Scientist: What stands out at this site on the HTH LytTR-type domain-containing protein from Spirosomataceae?

Colleague: An arginine in one of the strands, which the starting minibinder meets through backbone hydrogen bonds, side-chain packing and a salt bridge. The structures here are models, and every effect on binding is an estimate that no experiment has checked.

Scientist: The target sequence is: MDLLTLTARIQLPSSEVVYCESSRNYTFIHLRCGKRILLSKTLGCIALGLPKGSFIRLSRSHIVNLNYLNSIVERDENYYARIAGGTRLPISRRRLKYVTSQC

The 85-residue starting binder is: HINFKKMSKEEVKEVFKFMKKNAKEIFELVKKDPEVKKILAKLLIHILGGYEEESMEDSLDDGISPKGFEEFLKVALEQWEKENQ

Computed backbone of the complex, before any changes:
């Protein structure tokens, strides 16, 4: 069980993280329980702390936990990772081949 | 404790407009008084919904300036708007 330290006070198992989403210089961490955390860290900074075998970068703006990735769907020539709960996360064109190889 | 009612979209926007206009004063109060920080964190969680409670206080600590606090409010409101169209 990998334990992530997200802030000085917040540590949680990596299995609790479903996906990460960048917004400006901030990153949202979306948790399994449905709640989120907003961090003053870039997505790249967050990525350095994530276990590589469990998380995959989908684009500049998203990282997903592979344990929650249900399928890859196409809509209007764009591709999305469909995760548990129905949320769709965009996959950049250049990462599509690599992302599909990890499913 | 009194249960807060769900705010309308207009009410949320007006509260955030007020906080951004007064960001310096609110930031200074949060910095000076840990109880003000706790109250603001609970208020933001109530207004916005869906935030992990302990992390909100830490996110407010990450703002080391009035400009940083203002940016935090902007990012949080933008996310809320996406979710509430």
């Amino acid at each position: 069980m990998d334990l992530l330290t997200l802030t000085a006070r917040i540590q949680l198992p990596s299995s609790e993280v479903v996906y990460c989403e960048s917004s400006r210089n901030y990153t949202f961490i979306h948790l399994r329980c449905g709640k989120r955390i907003l961090l003053s860290k870039t997505l790249g900074c967050i990525a350095l702390g994530l276990p590589k075998g469990s998380f995959i970068r989908l684009s500049r703006s998203h990282i997903v936990n592979l344990n929650y990735l249900n399928s890859i769907v196409e809509r209007d020539e764009n591709y999305y990772a469909r995760i548990a709960g129905g949320t769709r996360l965009p996959i950049s064109r250049r990462r599509l081949k690599y992302v599909t190889s990890q499913c | 404790h009194i249960n807060f009612k769900k705010m309308s979209k207009e009410e949320v926007k007006e509260v955030f407009k007020f906080m951004k206009k007064n960001a310096k004063e609110i930031f200074e109060l949060v910095k000076k008084d840990p109880e003000v920080k706790k109250i603001l964190a609970k208020l933001l969680i109530h207004i916005l919904g869906g935030y992990e409670e302990e992390s909100m206080e830490d996110s407010l600590d990450d703002g080391i300036s009035p400009k940083g606090f203002e940016e935090f409010l902007k990012v949080a409101l933008e996310q809320w708007e996406k979710e509430n169209q």

How do they fit together?

Colleague: That arginine is the target's Arg36, and the binder's loop between helices 2 and 3 runs alongside it. Helix 3 lies by the target's Arg9, Ile37 and Leu38, while helix 4 covers its Arg24, Tyr26 and Phe28. This design is the first baseline, meaning the best so far, against which each variant is judged.

Scientist: The mutations are all in the binder. What about tyrosine 51 to phenylalanine, aspartate 58 to glutamate and glutamine 79 to asparagine?

Colleague: They are predicted to impair binding severely. In the baseline, Tyr51 and Gln79 rest on the target's Phe28, and Asp58 pairs with its Arg9. Even conservative mutations alter reach or hydrogen bonding, but the variant has no reliable placement to show which matters.

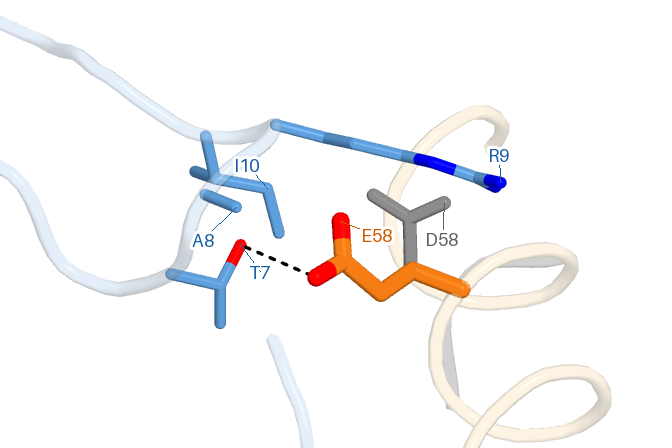
Aspartate 58 to glutamate is shown near the target's Thr7 and Arg9, with the old side chain gray, the new one orange and target residues blue. Here and below, any dashes link polar atoms that lie close in one sampled model; the text follows the consensus of the predictions, so the two can differ.

Scientist: And phenylalanine 72 to tyrosine, lysine 74 to leucine and valine 75 to serine?

Colleague: This set is predicted to impair binding, and its position on the target is uncertain. Phe72 and Val75 normally cover the target's Tyr26 and Leu38, where new hydroxyls may be unwelcome. Losing Lys74 removes a positive charge beside the target's Arg24, but that effect cannot be separated out.

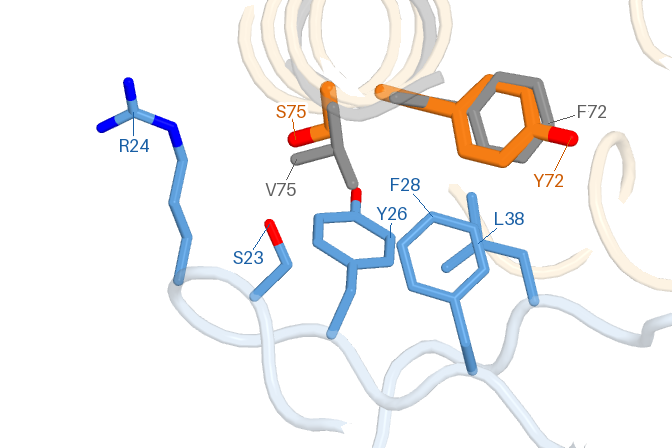
Valine 75 to serine and phenylalanine 72 to tyrosine are overlaid on the baseline pose by the target's Tyr26 and Leu38.

Scientist: How do glycine 50 to aspartate and phenylalanine 72 to methionine fare?

Colleague: The pair is expected to impair binding. Gly50 hydrogen-bonds backbone to backbone with the target's Arg36, possibly in a shape that favors glycine, and methionine lacks Phe72's flat packing surface. No dependable complex emerges to test either idea.

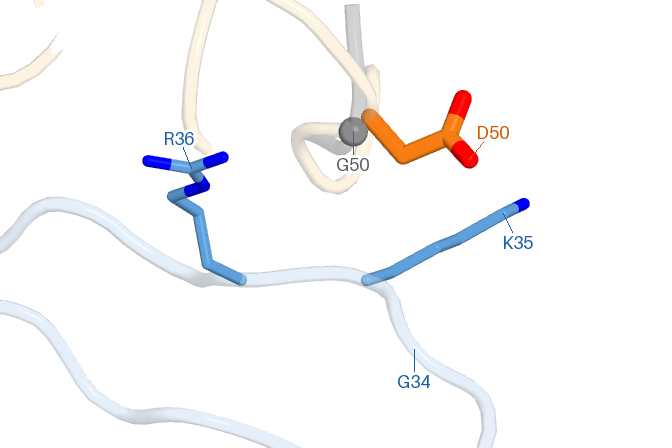
Glycine 50 to aspartate appears beside the target's Lys35 and Arg36.

Scientist: Suppose we take leucine 48 to tryptophan and tyrosine 51 to tryptophan?

Colleague: The prediction is that they greatly impair binding, leaving no clear docking arrangement. Leu48, in helix 2, only grazes the target's Arg36, while Tyr51 packs against it. The larger rings could crowd the loop's approach to the strand.

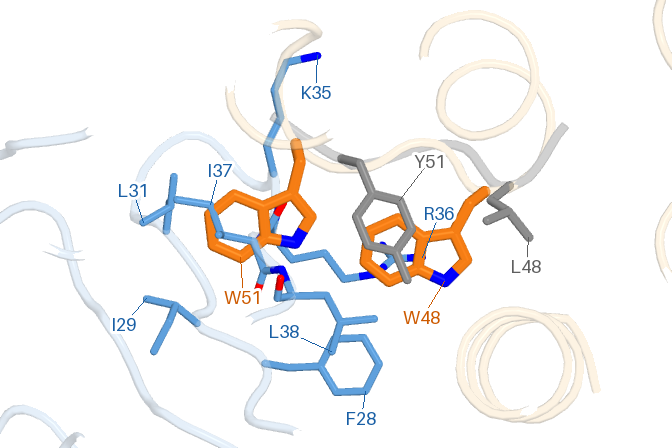
Leucine 48 to tryptophan and tyrosine 51 to tryptophan are superimposed on the baseline pose near the target's Phe28 and Arg36.

Scientist: What comes of tyrosine 51 to isoleucine, glutamate 71 to aspartate and lysine 74 to methionine?

Colleague: They are predicted to improve binding greatly, and this variant becomes the baseline. Ile51 keeps the packing on the target's Arg36 but leaves its Phe28. Glu71 hardly reached the target's Arg24, whereas Asp71 forms a salt bridge with it, and Met74 packs there without lysine's repelling charge. The binder's Leu48 and Ser55 also gain hydrogen bonds involving backbone, to the target's Arg36 and Leu38 respectively, though Asp58 loses its bond to the target's Thr7. Better charge matching and a closer loop fit may both contribute.

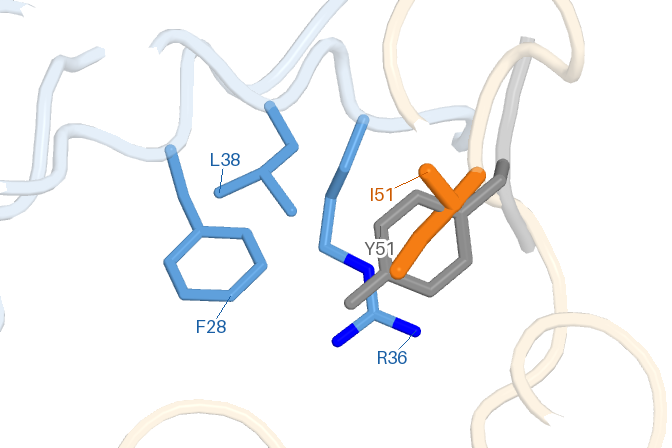
Tyrosine 51 to isoleucine is shown with the target's Phe28, Arg36 and Leu38.

Scientist: From there, what about serine 55 to tryptophan and aspartate 71 to tyrosine?

Colleague: Those are predicted to impair binding badly. Ser55 fits against the target's Ile37 and Leu38, where tryptophan probably lacks room, and tyrosine cannot keep Asp71's salt bridge. The model settles on no convincing fit.

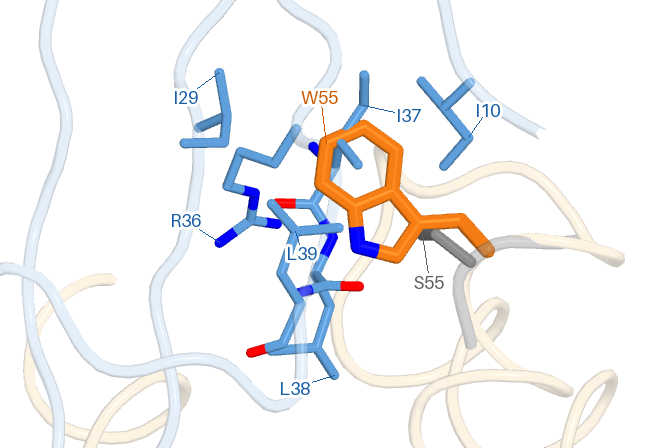
Serine 55 to tryptophan is laid over the baseline pose by the target's Ile37 and Leu38.

Scientist: Take glycine 50 to threonine, isoleucine 51 to methionine and glutamate 78 to methionine.

Colleague: Together they should impair binding sharply, by prediction, and the docking is unresolved. Threonine may constrain the loop where Gly50 and Ile51 meet the target's Arg36. Methionine at 78 also removes the charge that paired with the target's Arg24.

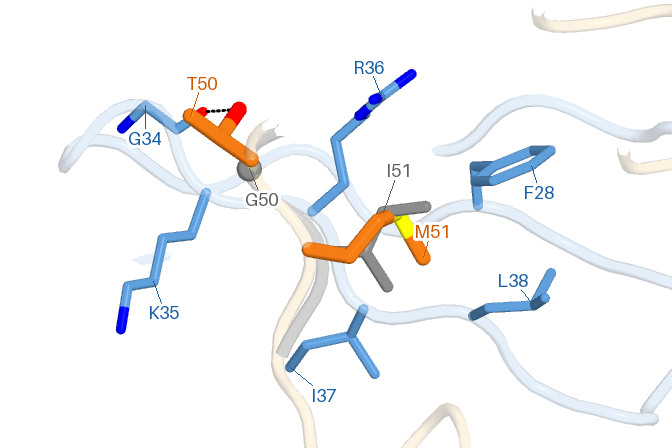
Glycine 50 to threonine and isoleucine 51 to methionine are drawn near the target's Arg36.

Scientist: What happens with aspartate 62 to glutamate, glutamate 78 to proline and glutamine 79 to asparagine?

Colleague: The models expect them to impair binding heavily and offer no trustworthy complex. Asp62 hydrogen-bonds to the target's Ser40 and Gln79 lies on its Phe28, so changing their lengths could matter. Proline gives up Glu78's salt bridge and may distort helix 4.

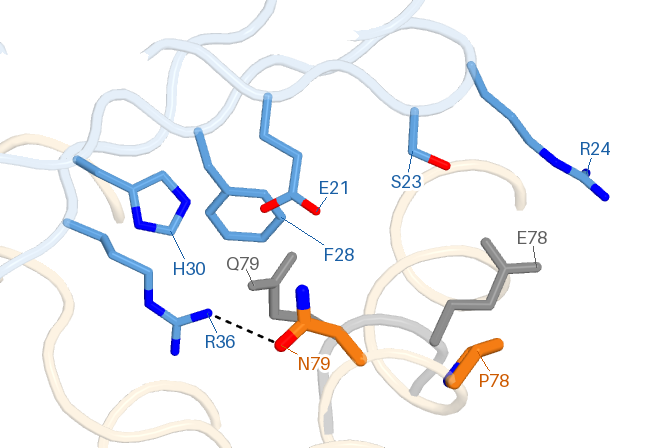
Glutamate 78 to proline and glutamine 79 to asparagine appear by the target's Arg24 and Phe28.

Scientist: And asparagine 3 to lysine with isoleucine 51 to tyrosine?

Colleague: That is predicted to impair binding substantially. Position 3 makes no lasting target contact either way. Tyr51 regains the target's Phe28, but the hydrogen bonds gained by the binder's Leu48 and Ser55 disappear. This suggests the ring hinders close seating on the strand, although the mutation at 3 cannot be ruled out.

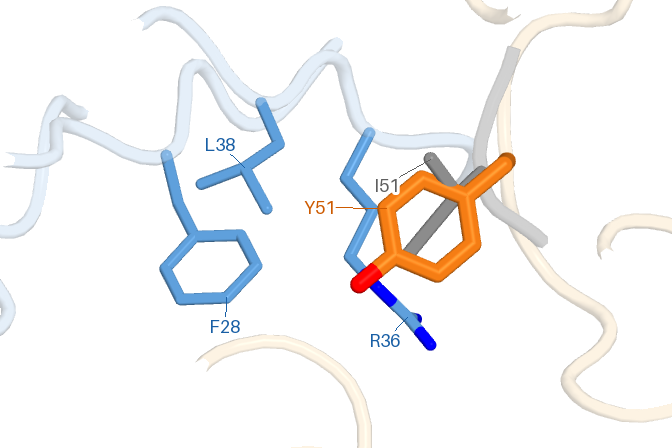
Isoleucine 51 to tyrosine is shown against the target's Phe28 and Arg36.

Scientist: How about isoleucine 51 to glutamine and glutamate 78 to glutamine?

Colleague: These mutations are computed to impair binding markedly, and the binder adopts a different pose. Gln51 leaves the target's Arg36 and merely brushes its Ala47 and Leu48, while Gln78 has no stable contact. Losing nonpolar packing and a salt bridge together plausibly unseats it.

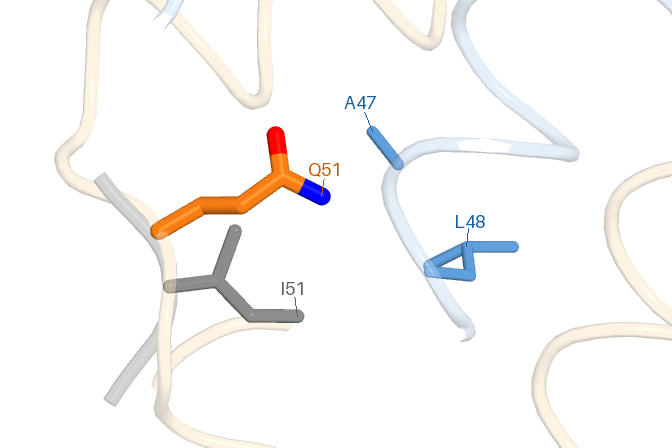
Isoleucine 51 to glutamine is shown near the target's Ala47 and Leu48, with the old binder overlaid on the new pose.

Scientist: What do aspartate 58 to tyrosine and glutamine 79 to arginine do?

Colleague: They are predicted to impair binding by a wide margin. Tyr58 packs on the target's Thr7 and Arg9 but loses the salt bridge, although the binder's Asp61 picks one up. Arg79 still touches the target's Phe28 and pairs with its Glu21, yet sits near its positive Arg36. The binder's Ser55 and Met56 also lose the target's Leu38, so the new contacts apparently fail to compensate.

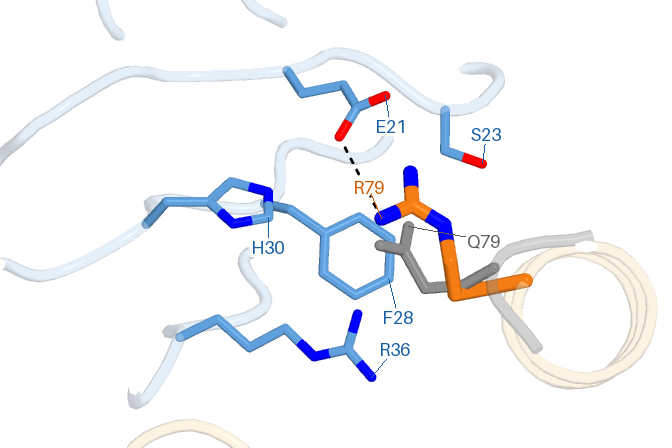
Glutamine 79 to arginine appears among the target's Glu21, Phe28 and Arg36.

Scientist: Consider methionine 56 to aspartate and glutamate 83 to tryptophan.

Colleague: The combination is expected to impair binding strongly, with no secure placement. Aspartate puts a charge where Met56 packed on the target's hydrophobic Leu38, and tryptophan removes Glu83's salt bridge to its Arg36. Either could be costly.

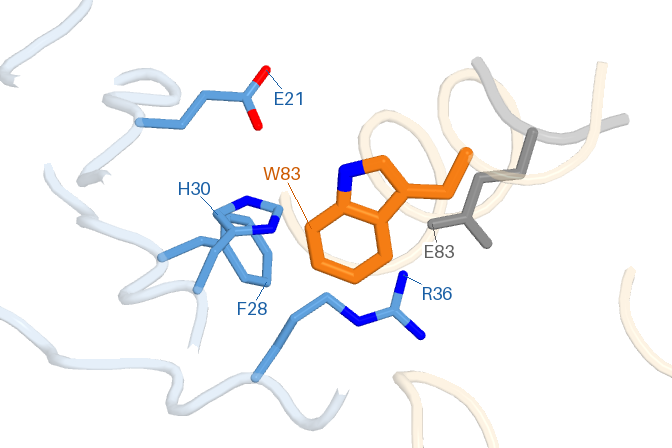
Glutamate 83 to tryptophan is drawn near the target's Glu21 and Arg36.

Scientist: What about leucine 43 to isoleucine and isoleucine 51 to leucine?

Colleague: The pair is predicted to impair binding considerably. Position 43, in helix 2, has no persistent target contact before or after. Leu51 keeps the target's Arg36 and adds its Phe28, so the contacts do not explain the decline.

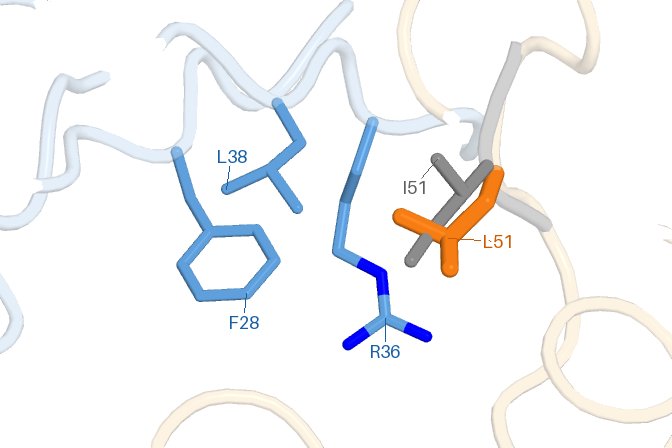
Isoleucine 51 to leucine is shown beside the target's Phe28 and Arg36.

Scientist: And glutamate 52 to glutamine, valine 75 to proline and glutamate 83 to lysine?

Colleague: Predictions have them impairing binding severely, without a credible complex. Glu52 bonds to the target's Arg36 through its backbone, which glutamine could preserve. Likelier problems are proline disturbing helix 4 over the target's Tyr26, and Lys83 turning attraction to Arg36 into repulsion.

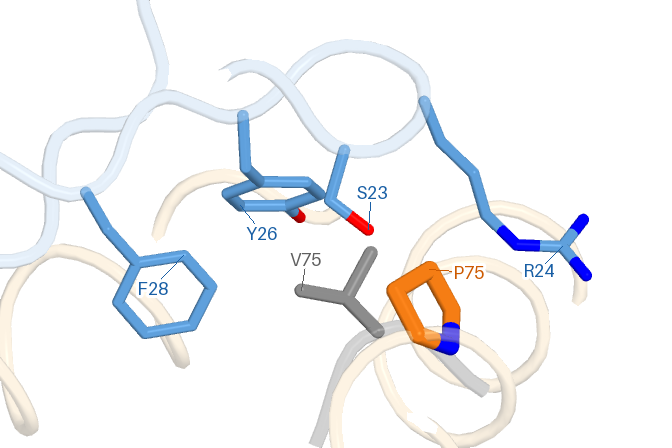
Valine 75 to proline is overlaid on the baseline pose by the target's Arg24, Tyr26 and Phe28.

Scientist: How do glutamate 52 to proline, glutamate 54 to phenylalanine and aspartate 71 to tyrosine compare?

Colleague: They are predicted to impair binding greatly. Proline lacks the backbone NH that Glu52 may use to bond with the target's Arg36. The other mutations remove acids beside the target's Arg9 and Arg24. With the pose uncertain, these remain inferences.

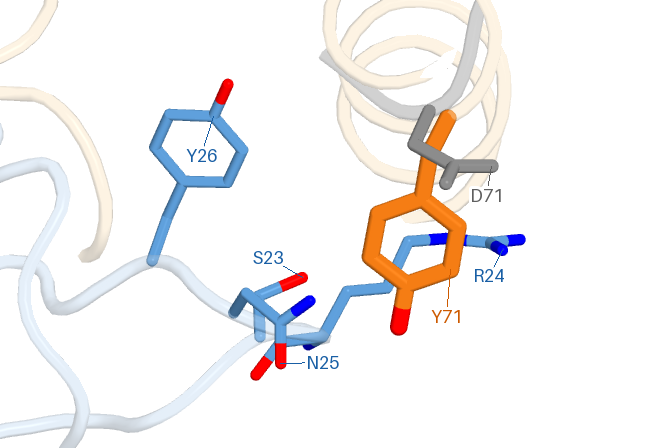
Aspartate 71 to tyrosine is superimposed on the baseline pose near the target's Arg24 and Tyr26.

Scientist: What about serine 59 to valine and valine 75 to alanine?

Colleague: This variant is predicted to improve binding and becomes the baseline. Val59, in helix 3, trades serine's hydrogen bond to the target's Leu38 backbone for broader packing across its Tyr26, Leu38 and Leu39. Ala75 gives up the target's Phe28, keeps the other packing and gains a backbone hydrogen bond to its Ser23. Valine may fill a hydrophobic patch while alanine lets helix 4 settle closer, but neither is tested alone.

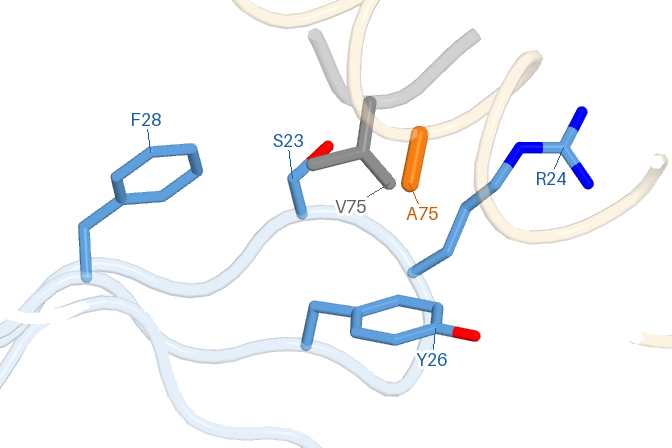
Valine 75 to alanine appears with the target's Ser23, Arg24, Tyr26 and Phe28.

Scientist: And serine 55 to methionine, glutamate 78 to tyrosine and lysine 82 to histidine?

Colleague: They are expected to impair binding sharply, and no firm pose emerges. Methionine cannot make Ser55's side-chain hydrogen bond to the target's Leu38 and may crowd the strand. The others probably forfeit salt bridges to the target's Arg24 and Glu21.

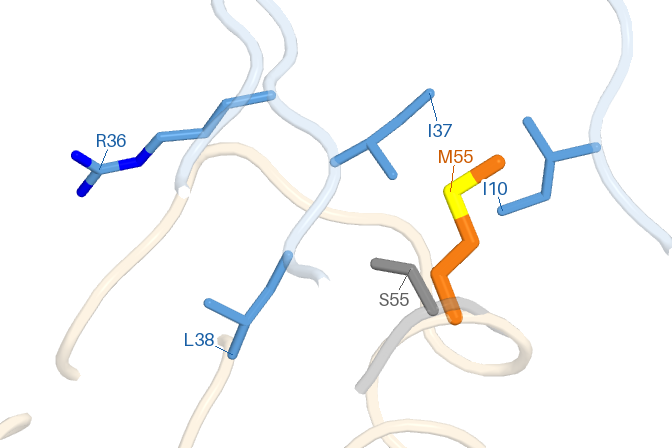
Serine 55 to methionine is laid over the baseline pose near the target's Ile37 and Leu38.

Scientist: Which design is best overall?

Colleague: The one carrying Ile51, Val59, Asp71, Met74 and Ala75. It is predicted to improve binding greatly over the start, with a confidently modeled interface.

Its sequence is: HINFKKMSKEEVKEVFKFMKKNAKEIFELVKKDPEVKKILAKLLIHILGGIEEESMEDVLDDGISPKGFEDFLMAALEQWEKENQ

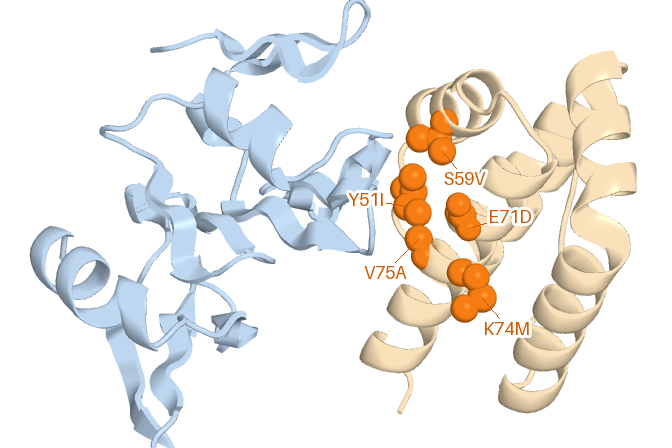
The final complex shows the target in pale blue and the binder in pale orange, with side chains that differ from the start as orange spheres.

Scientist: So what does this target want from a binder?

Colleague: The predictions favor binder residues 48 to 52 hydrogen-bonding through their backbone to the target's Arg36, with glycine at 50 and isoleucine at 51. Ile51 reaches the target's Phe28 in the final design, so that contact is not itself a fault. They also favor a small Ser55 bonding to the target's Leu38 backbone, hydrophobic Met56, Val59 and Phe72 around that leucine, and compact Ala75 against the target's Tyr26.

Around this core, the binder's Asp58, Glu78 and Glu83 pair with the target's Arg9, Arg24 and Arg36 respectively, and neutral Met74 lies on Arg24. Asp71 is retained, though its salt bridge is absent from the final model. The binder's Gln79 and Lys82 meet the target's Glu21, and Asp62 its Ser40.

Since the mutations come in groups, individual roles are tentative. Still, the predictions argue against bulk at 55, aromatic rings at 51, prolines in the contact loop or helix 4, and positive charges facing the target's arginines.